The target is a DUF4259 domain-containing protein from Sebaldella.

Target sequence: MGAWGVRALDSDEGLDVFDEFTDYCIENDEIKMGDLLEHFKETGFLPEKPEEIDFLYDHTVMVLAELLEEYHKNGKVIINYENDDDEDIEEEITNISFDKENVSFLIEQISDILKPKDEMHETYELWEDSDSFQEWKEHNLVLLKTLKEIKDNL

Starting nanobody, numbered sequentially along its chain: QVQLQESGGGLVQAGGSLRLSCAASGRTSSLKTTGWFRQAPGKEREFVATVYLRSGYTVYADFVKGRFTLSRDNAKNMVYLQMNSLKPEDTAVYYCGASPRAIVLRYEEYVNYWGQGTQVTVSS

Modelled complex:
Amino acid sequence: MGAWGVRALDSDEGLDVFDEFTDYCIENDEIKMGDLLEHFKETGFLPEKPEEIDFLYDHTVMVLAELLEEYHKNGKVIINYENDDDEDIEEEITNISFDKENVSFLIEQISDILKPKDEMHETYELWEDSDSFQEWKEHNLVLLKTLKEIKDNL
Amino acid sequence: QVQLQESGGGLVQAGGSLRLSCAASGRTSSLKTTGWFRQAPGKEREFVATVYLRSGYTVYADFVKGRFTLSRDNAKNMVYLQMNSLKPEDTAVYYCGASPRAIVLRYEEYVNYWGQGTQVTVSS
């Protein structure tokens, strides 16, 4: 597991997801969570069938939750990329929209990721053997609480 | 600007193995995914496998069924496709493709750079 912290964004897999999120934001004037979820299915970051769930797909869900928490807290998400002239660009994304169904999907997936011995979600078992397991678990429980608050206010 | 060069193709008997290589040159630091497609005579080019260069995560077409293994060596700008238990139906030109996007190269339109292809022929 290529991770340097307990956030999904603190991992190689999470950065792959975030890189594609960044490119999506560059290409679209509005970020509708439903459309973004479909984009991730088309580009290999979310399964088309439930039996295809794996470690990368768990990271996609966790990254999206972490970004939604950042958006909820700060009113924006910060993306960074290099433009065609090799200049480093920092951009604020302030136009993300989502509905109860989008948030419920994330809640359901993260709840399943946190179940011990879930055959479909191996992420729990991989973290259970680490010294950071309790911190990782608490991080994701906080994410769940935040997502539920977001959903209740929609 | 990126150039891709495949190697390692050839003639092999059914049940045999080959290792294909894809060497990338040019602005290779921009690449985030590399993969393989194949094209049998009279057929469309079809997805074989993709590797995310940062994480090493791999995705395979269903027909691979554990027979092929994709790996990368970022220090050498190389991607390798180990093909085992080869069947006559694996006969095709194999193409390396790459993208600056962190996406599975499931479709030709996702590929930004193509190699010239290398012939794999599996005899019965």
């Amino acid at each position: 597991m290529g991770a340097w912290g307990v956030r999904a964004l603190d991992s190689d897999e999470g950065l792959d997801v975030f890189d594609e999120f960044t490119d999506y934001c560059i290409e679209n004037d509005e970020i509708k969570m439903g459309d973004l979820l479909e984009h991730f299915k088309e580009t290999g970051f979310l399964p088309e069938k439930p039996e295809e769930i794996d470690f990368l797909y768990d990271h996609t869900v966790m990254v999206l939750a972490e970004l939604l928490e950042e958006y909820h807290k700060n009113g924006k998400v910060i993306i960074n990329y290099e433009n065609d002239d090799d200049e480093d660009i920092e951009e604020e994304i302030t136009n993300i929209s989502f509905d109860k169904e989008n948030v419920s999907f994330l809640i359901e997936q993260i709840s399943d990721i946190l179940k011990p011995k879930d055959e479909m979600h191996e992420t729990y078992e991989l973290w259970e053997d680490s010294d950071s397991f309790q911190e990782w678990k608490e991080h994701n429980l906080v994410l769940l609480k935040t997502l539920k608050e977001i959903k209740d206010n929609l | 600007q990126v150039q891709l060069q495949e190697s390692g193709g050839g003639l092999v008997q059914a049940g045999g193995s080959l290792r294909l290589s894809c060497a990338a040159s040019g602005r290779t630091s921009s690449l985030k995914t590399t993969g393989w497609f194949r094209q049998a005579p009279g057929k469309e080019r079809e997805f074989v496998a993709t590797v995310y260069l940062r994480s090493g995560y791999t995705v395979y077409a269903d027909f691979v069924k554990g027979r092929f293994t994709l790996s990368r060596d970022n220090a050498k700008n190389m991607v390798y496709l180990q093909m085992n238990s080869l069947k006559p139906e694996d006969t095709a030109v194999y193409y390396c493709g790459a993208s600056p996007r962190a996406i599975v190269l499931r479709y030709e339109e996702y590929v930004n750079y193509w190699g010239q292809g290398t012939q794999v022929t599996v005899s019965s």

All structures and binding effects described here come from computation, not measurement.

What does I103L do to the nanobody's CDR3 loop, where I103 rests against target E20 and T43? It is predicted to impair binding. Leucine keeps T43 but loses E20, suggesting that side-chain shape matters here even at equal size.

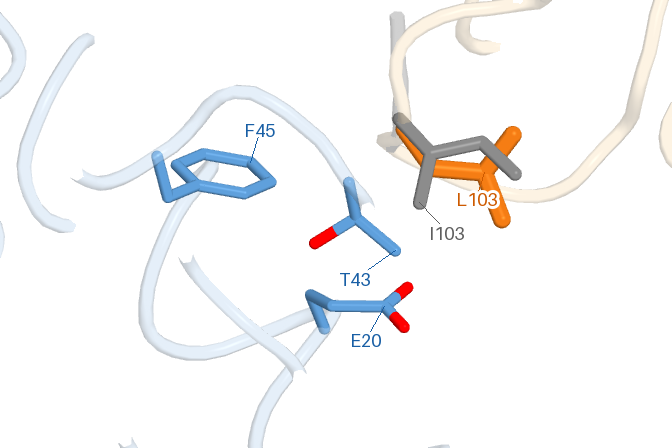
I103L beside target E20, T43 and F45, with the old side chain gray, the new one orange and target residues blue. Here and below, any dashes link polar atoms that lie close in one sampled model; the text counts only contacts that most of the models share.

How does Y57S fare in CDR2? The tyrosine hydrogen-bonds to target D54 and lies against both D54 and L56. Predicted binding is about unchanged, and the starting sequence remains the working design. Serine only grazes target E13 and L56, so the ring's contacts seem dispensable.

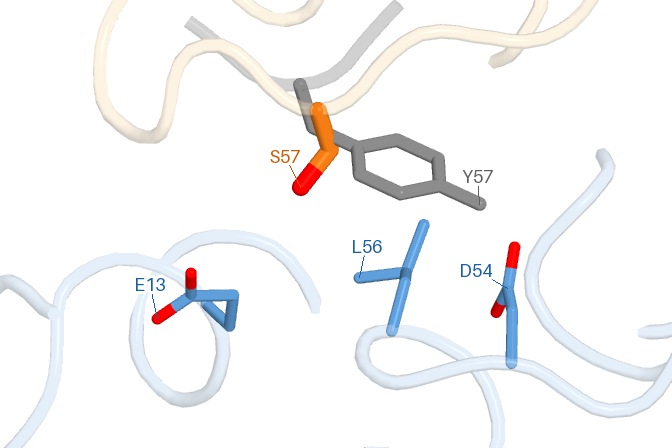
Y57S near target E13, D54 and L56.

What about R54N in the same loop? R54 nestles against target D12, L15 and D16, hydrogen-bonds to the L15 backbone and forms salt bridges with D16 and D19. By the model, this variant is far less likely to bind. It has no reliable placement, plausibly because short, neutral asparagine cannot replace those bridges.

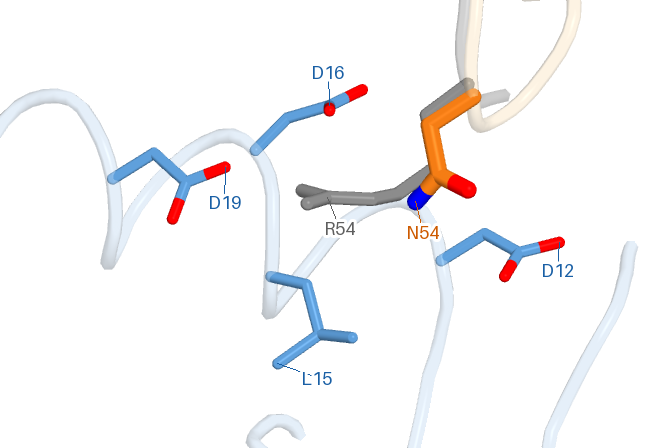
R54N with target D12, L15, D16 and D19.

What happens with R101K+Y110G in CDR3? R101 forms salt bridges with target E20, D23 and E27, while Y110 brushes target E42 and T43. The pair is far inferior by the score, and its binding mode is uncertain. Lysine may not span the acidic cluster as arginine does, but neither mutation is tested alone.

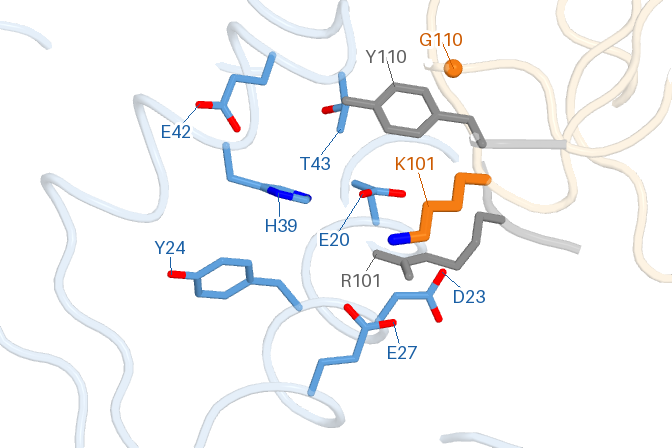
R101K+Y110G with target residues including E20, D23, E27, E42 and T43.

Does A102T matter, at a CDR3 alanine touching target D16? The score is essentially level, so alanine stays. Threonine keeps D16 and adds target F45, while binder V104 loses target G44, changes that may offset each other.

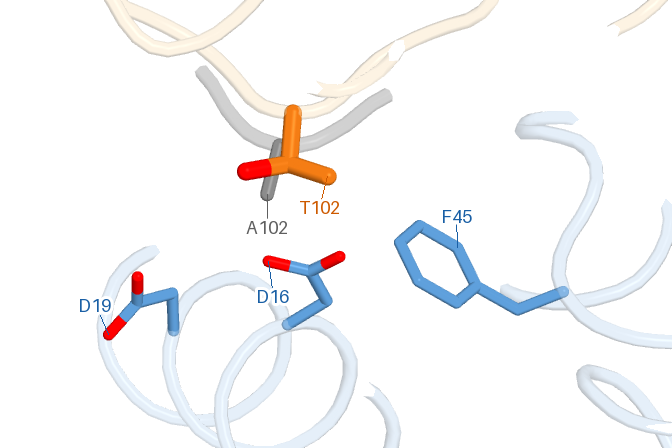
A102T beside target D16, D19 and F45.

What follows from R106K, where a CDR3 arginine skims target K41 through G44? The mutation is predicted to improve binding and joins the working design. Lysine forms a salt bridge with target E48, apparently putting the same positive charge to better use.

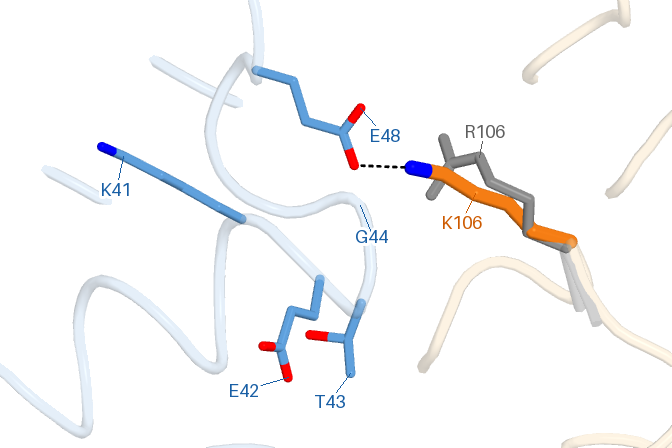
R106K near target K41 through G44 and E48.

How does V104H compare? This CDR3 valine contacts target T43 and G44, with a backbone-to-backbone hydrogen bond to T43. The variant is inferior by the score. Histidine retains that bond and G44 but no longer fits against T43. Contacts also come and go at binder Y57, Y107 and Y110, leaving the cause unclear.

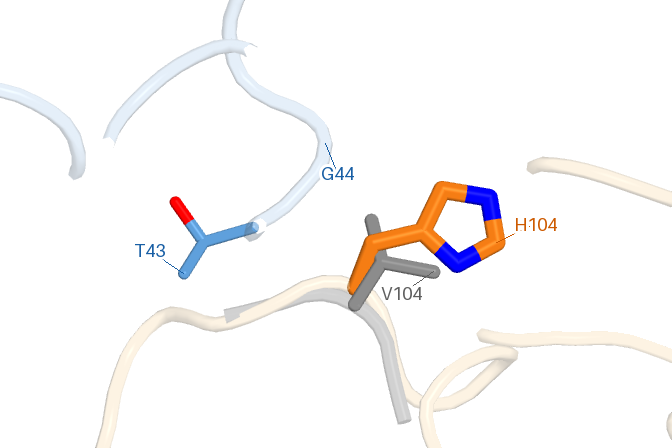
V104H beside target T43 and G44.

What does S30R do at a CDR1 serine with no lasting target contact? By the model, the nanobody becomes more likely to bind, and the mutation is carried forward. Arginine forms salt bridges with target E82 and D86, so the gain probably comes from reaching this acidic patch.

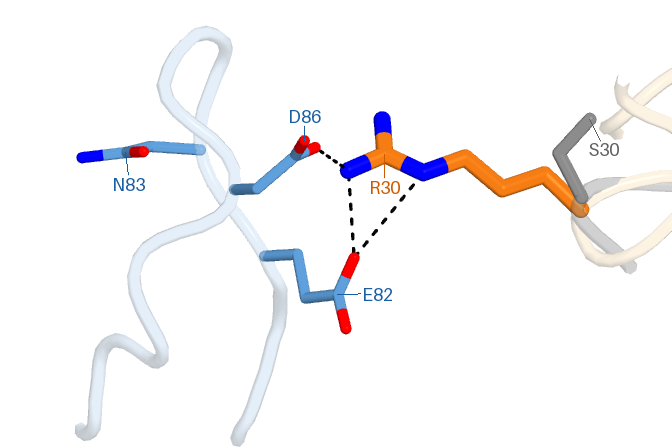
S30R with target E82, N83 and D86.

And S99N+V104A in CDR3? S99 has no stable partner on the target, while V104 sits against target T43 and G44. Together they are predicted to impair binding sharply. N99 finds no partner either, A104 keeps only the backbone bond to T43, and binder K106 loses a hydrogen bond to the target's E42 backbone. This variant cannot separate the two effects.

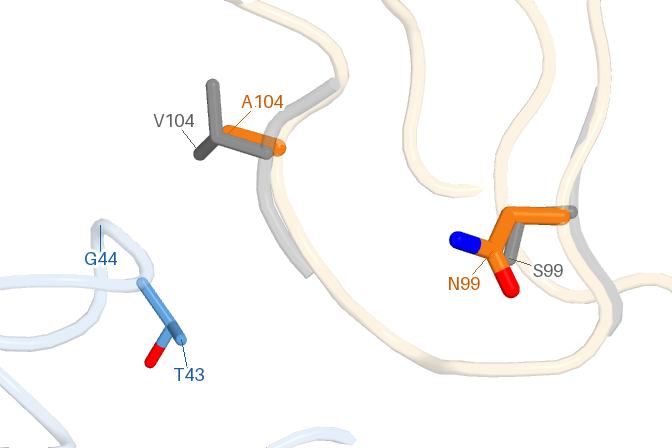
S99N+V104A with target T43 and G44.

Where does R54Y+S55I lead in CDR2? R54 bridges to target D16 and D19, while S55 touches target D12 and E13 and hydrogen-bonds to D16. The model rates the variant much less likely to bind and gives it no dependable pose. Lost charge, added bulk or both could be responsible.

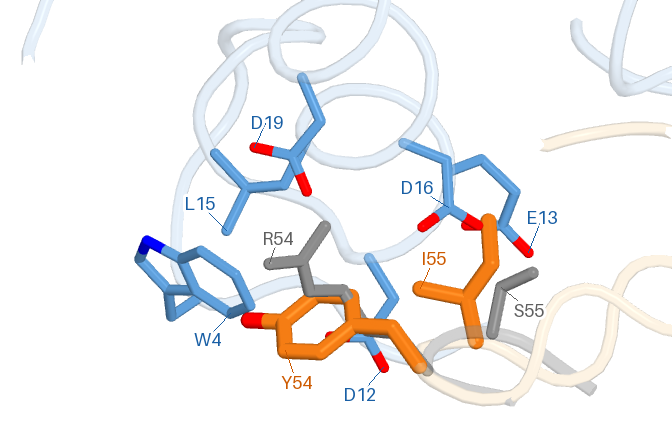
R54Y+S55I, overlaid on the working design's pose, near target D12, E13, D16 and D19.

What is the effect of I103G, at the isoleucine lying against target E20 and T43? By the score, it is greatly inferior. Glycine makes a backbone hydrogen bond to E20 but has no side chain to pack. As with leucine, the likely cost is isoleucine's fit, perhaps compounded by a looser loop.

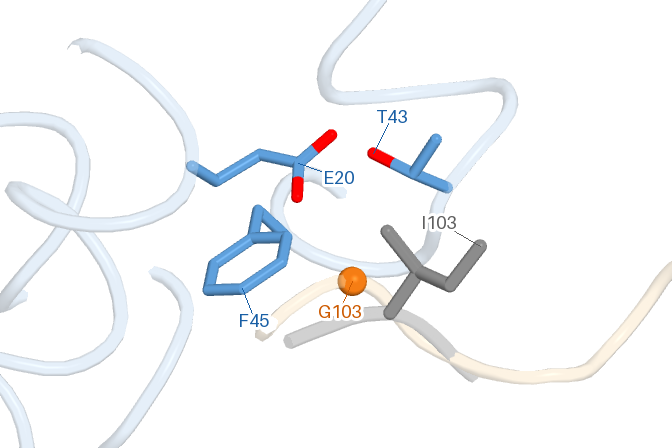
I103G beside target E20, T43 and F45.

How does R30E+Y52D turn out? R30 pairs with target E82 and D86, and Y52 in CDR2 leans on target D16, F45 and L56. The combination is predicted to impair binding severely, with no trustworthy pose. Both mutations place negative charge near target acids, so repulsion is plausible, though their shares are unknown.

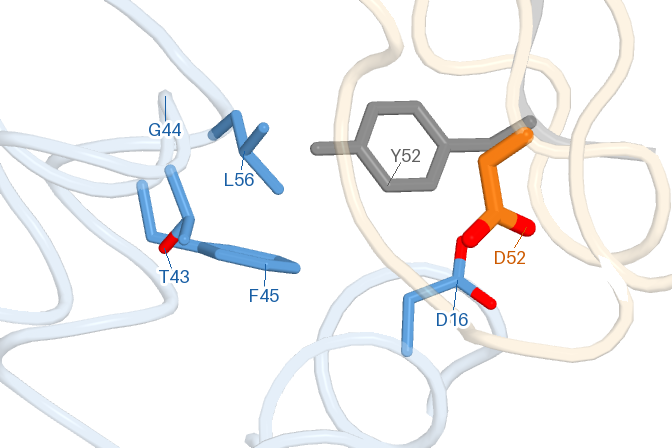
Y52D, overlaid on the working design's pose, near target D16, F45 and L56.

What comes of S55T, at the serine that meets target D12, E13 and D16? This variant is far less likely to bind, by the model. Threonine holds no steady contact, binder Y52 loses target D16 and L56, and binder R54 loses its bond to the target's L15 backbone. Even an extra methyl group seems enough to unseat the loop.

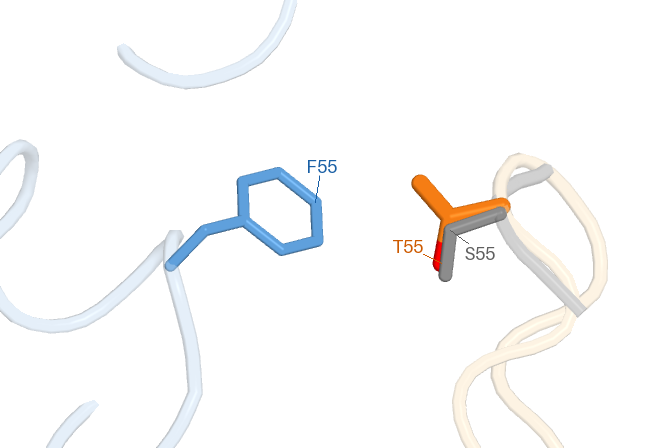
S55T near target F55, with the earlier binder overlaid on the variant's pose.

And S55R, which replaces that serine beside the same target acids? It is far inferior by the score, and no convincing complex emerges. Positive charge should suit these neighbors, so lack of room is the likelier explanation.

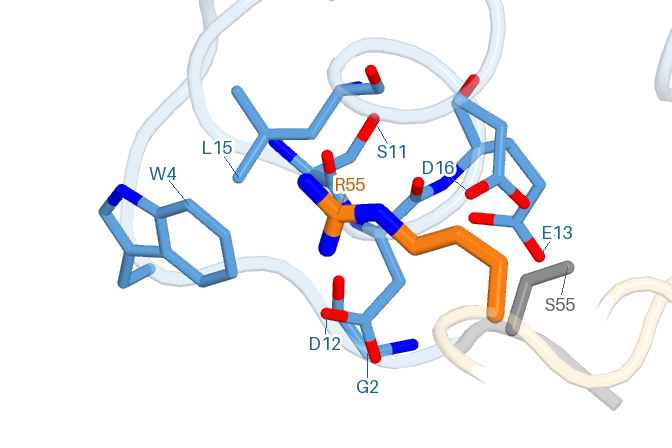
S55R, overlaid on the working design's pose, near target D12, E13 and D16.

What does R30H+Y57M change? R30 bridges to target E82 and D86, while Y57 engages target D54 and L56. The pair is predicted to impair binding. Histidine merely brushes E82, and methionine settles against target E13, F55 and L56. Since Y57S makes little difference, the lost salt bridges are the stronger suspect, though they are not isolated here.

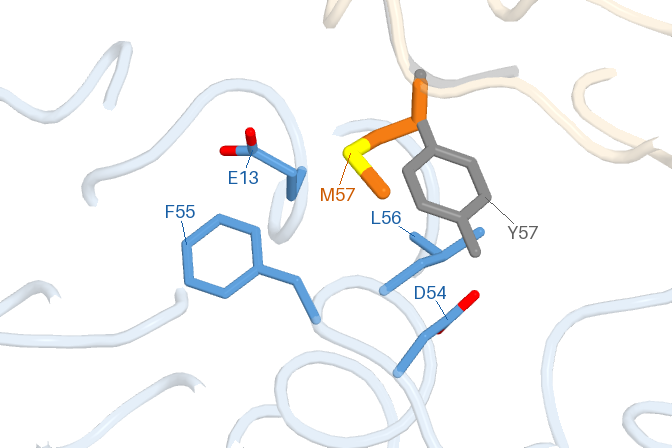
Y57M with target E13, D54, F55 and L56.

How does Y52W+V104A fare? Y52 contacts target D16, F45 and L56, and V104 contacts target T43 and G44. Superior by the score, this variant becomes the working design. Tryptophan keeps tyrosine's partners, while alanine retains just the backbone bond to T43. The larger ring may cover its patch more fully, but neither mutation can be credited alone. Alanine is evidently acceptable here, which casts suspicion on S99N in the earlier pair.

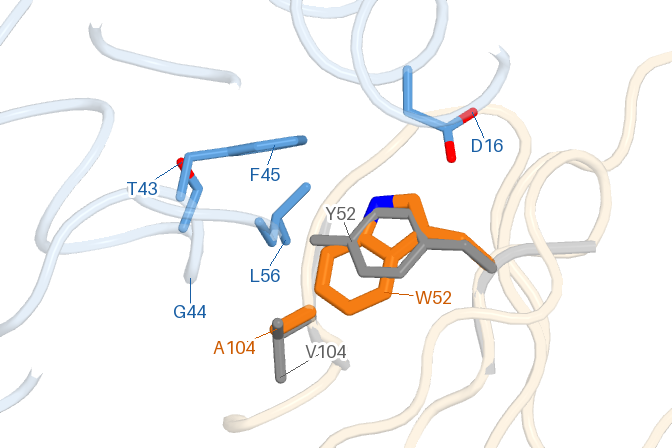
Y52W+V104A with target D16, T43, G44, F45 and L56.

What results from R30L+S55D? R30 pairs with target E82 and D86 and hydrogen-bonds to the N83 backbone, while S55 meets target D12, E13 and D16. By the model, binding is much less likely, and the pose is unresolved. Leucine cannot form salt bridges and aspartate faces like charges, so either could contribute.

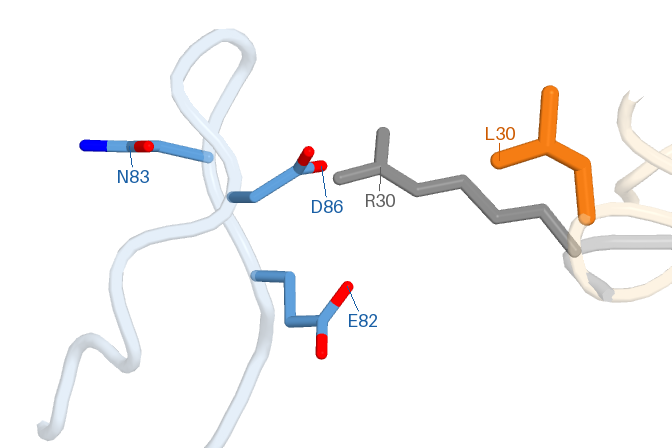
R30L, overlaid on the working design's pose, near target E82, N83 and D86.

The best design carries S30R+Y52W+V104A+R106K. It is far superior to the starting nanobody by the score, and its interface is predicted with confidence.

Final sequence: QVQLQESGGGLVQAGGSLRLSCAASGRTSRLKTTGWFRQAPGKEREFVATVWLRSGYTVYADFVKGRFTLSRDNAKNMVYLQMNSLKPEDTAVYYCGASPRAIALKYEEYVNYWGQGTQVTVSS

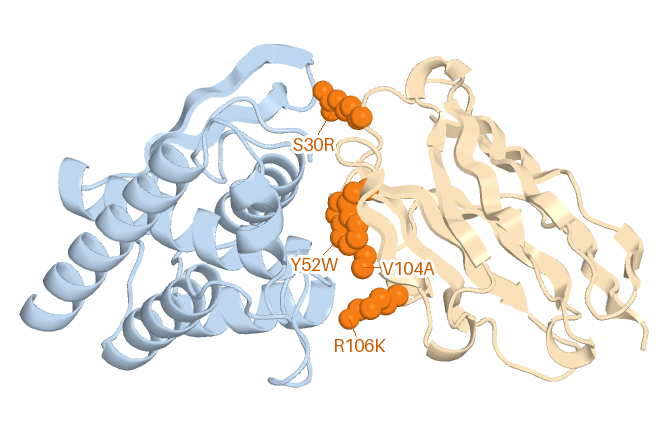
The final complex, with the target pale blue, the binder pale orange and side chains that differ from the start as orange spheres.

The predictions favor well-placed positive charge against this acidic target. Binder R54 pairs with target D16 and D19, binder K32 with D19, and binder R101 with target E20, D23 and E27, all on helical surface. Arginine at binder position 30 adds target E82 and D86, and lysine at 106 adds target E48.

Among those charges, the model favors close fit: an aromatic ring at binder position 52 against target F45 and L56, isoleucine at 103, and a small serine at 55. Position 104 keeps its backbone bond to target T43 with each side chain tried, though histidine fares worse than valine. Positions 57 and 102 allow some latitude. The predictions argue against replacing R54, enlarging S55, trading I103 for leucine or glycine, and combinations that remove arginine's salt bridges or bring acidic side chains up to the target's own.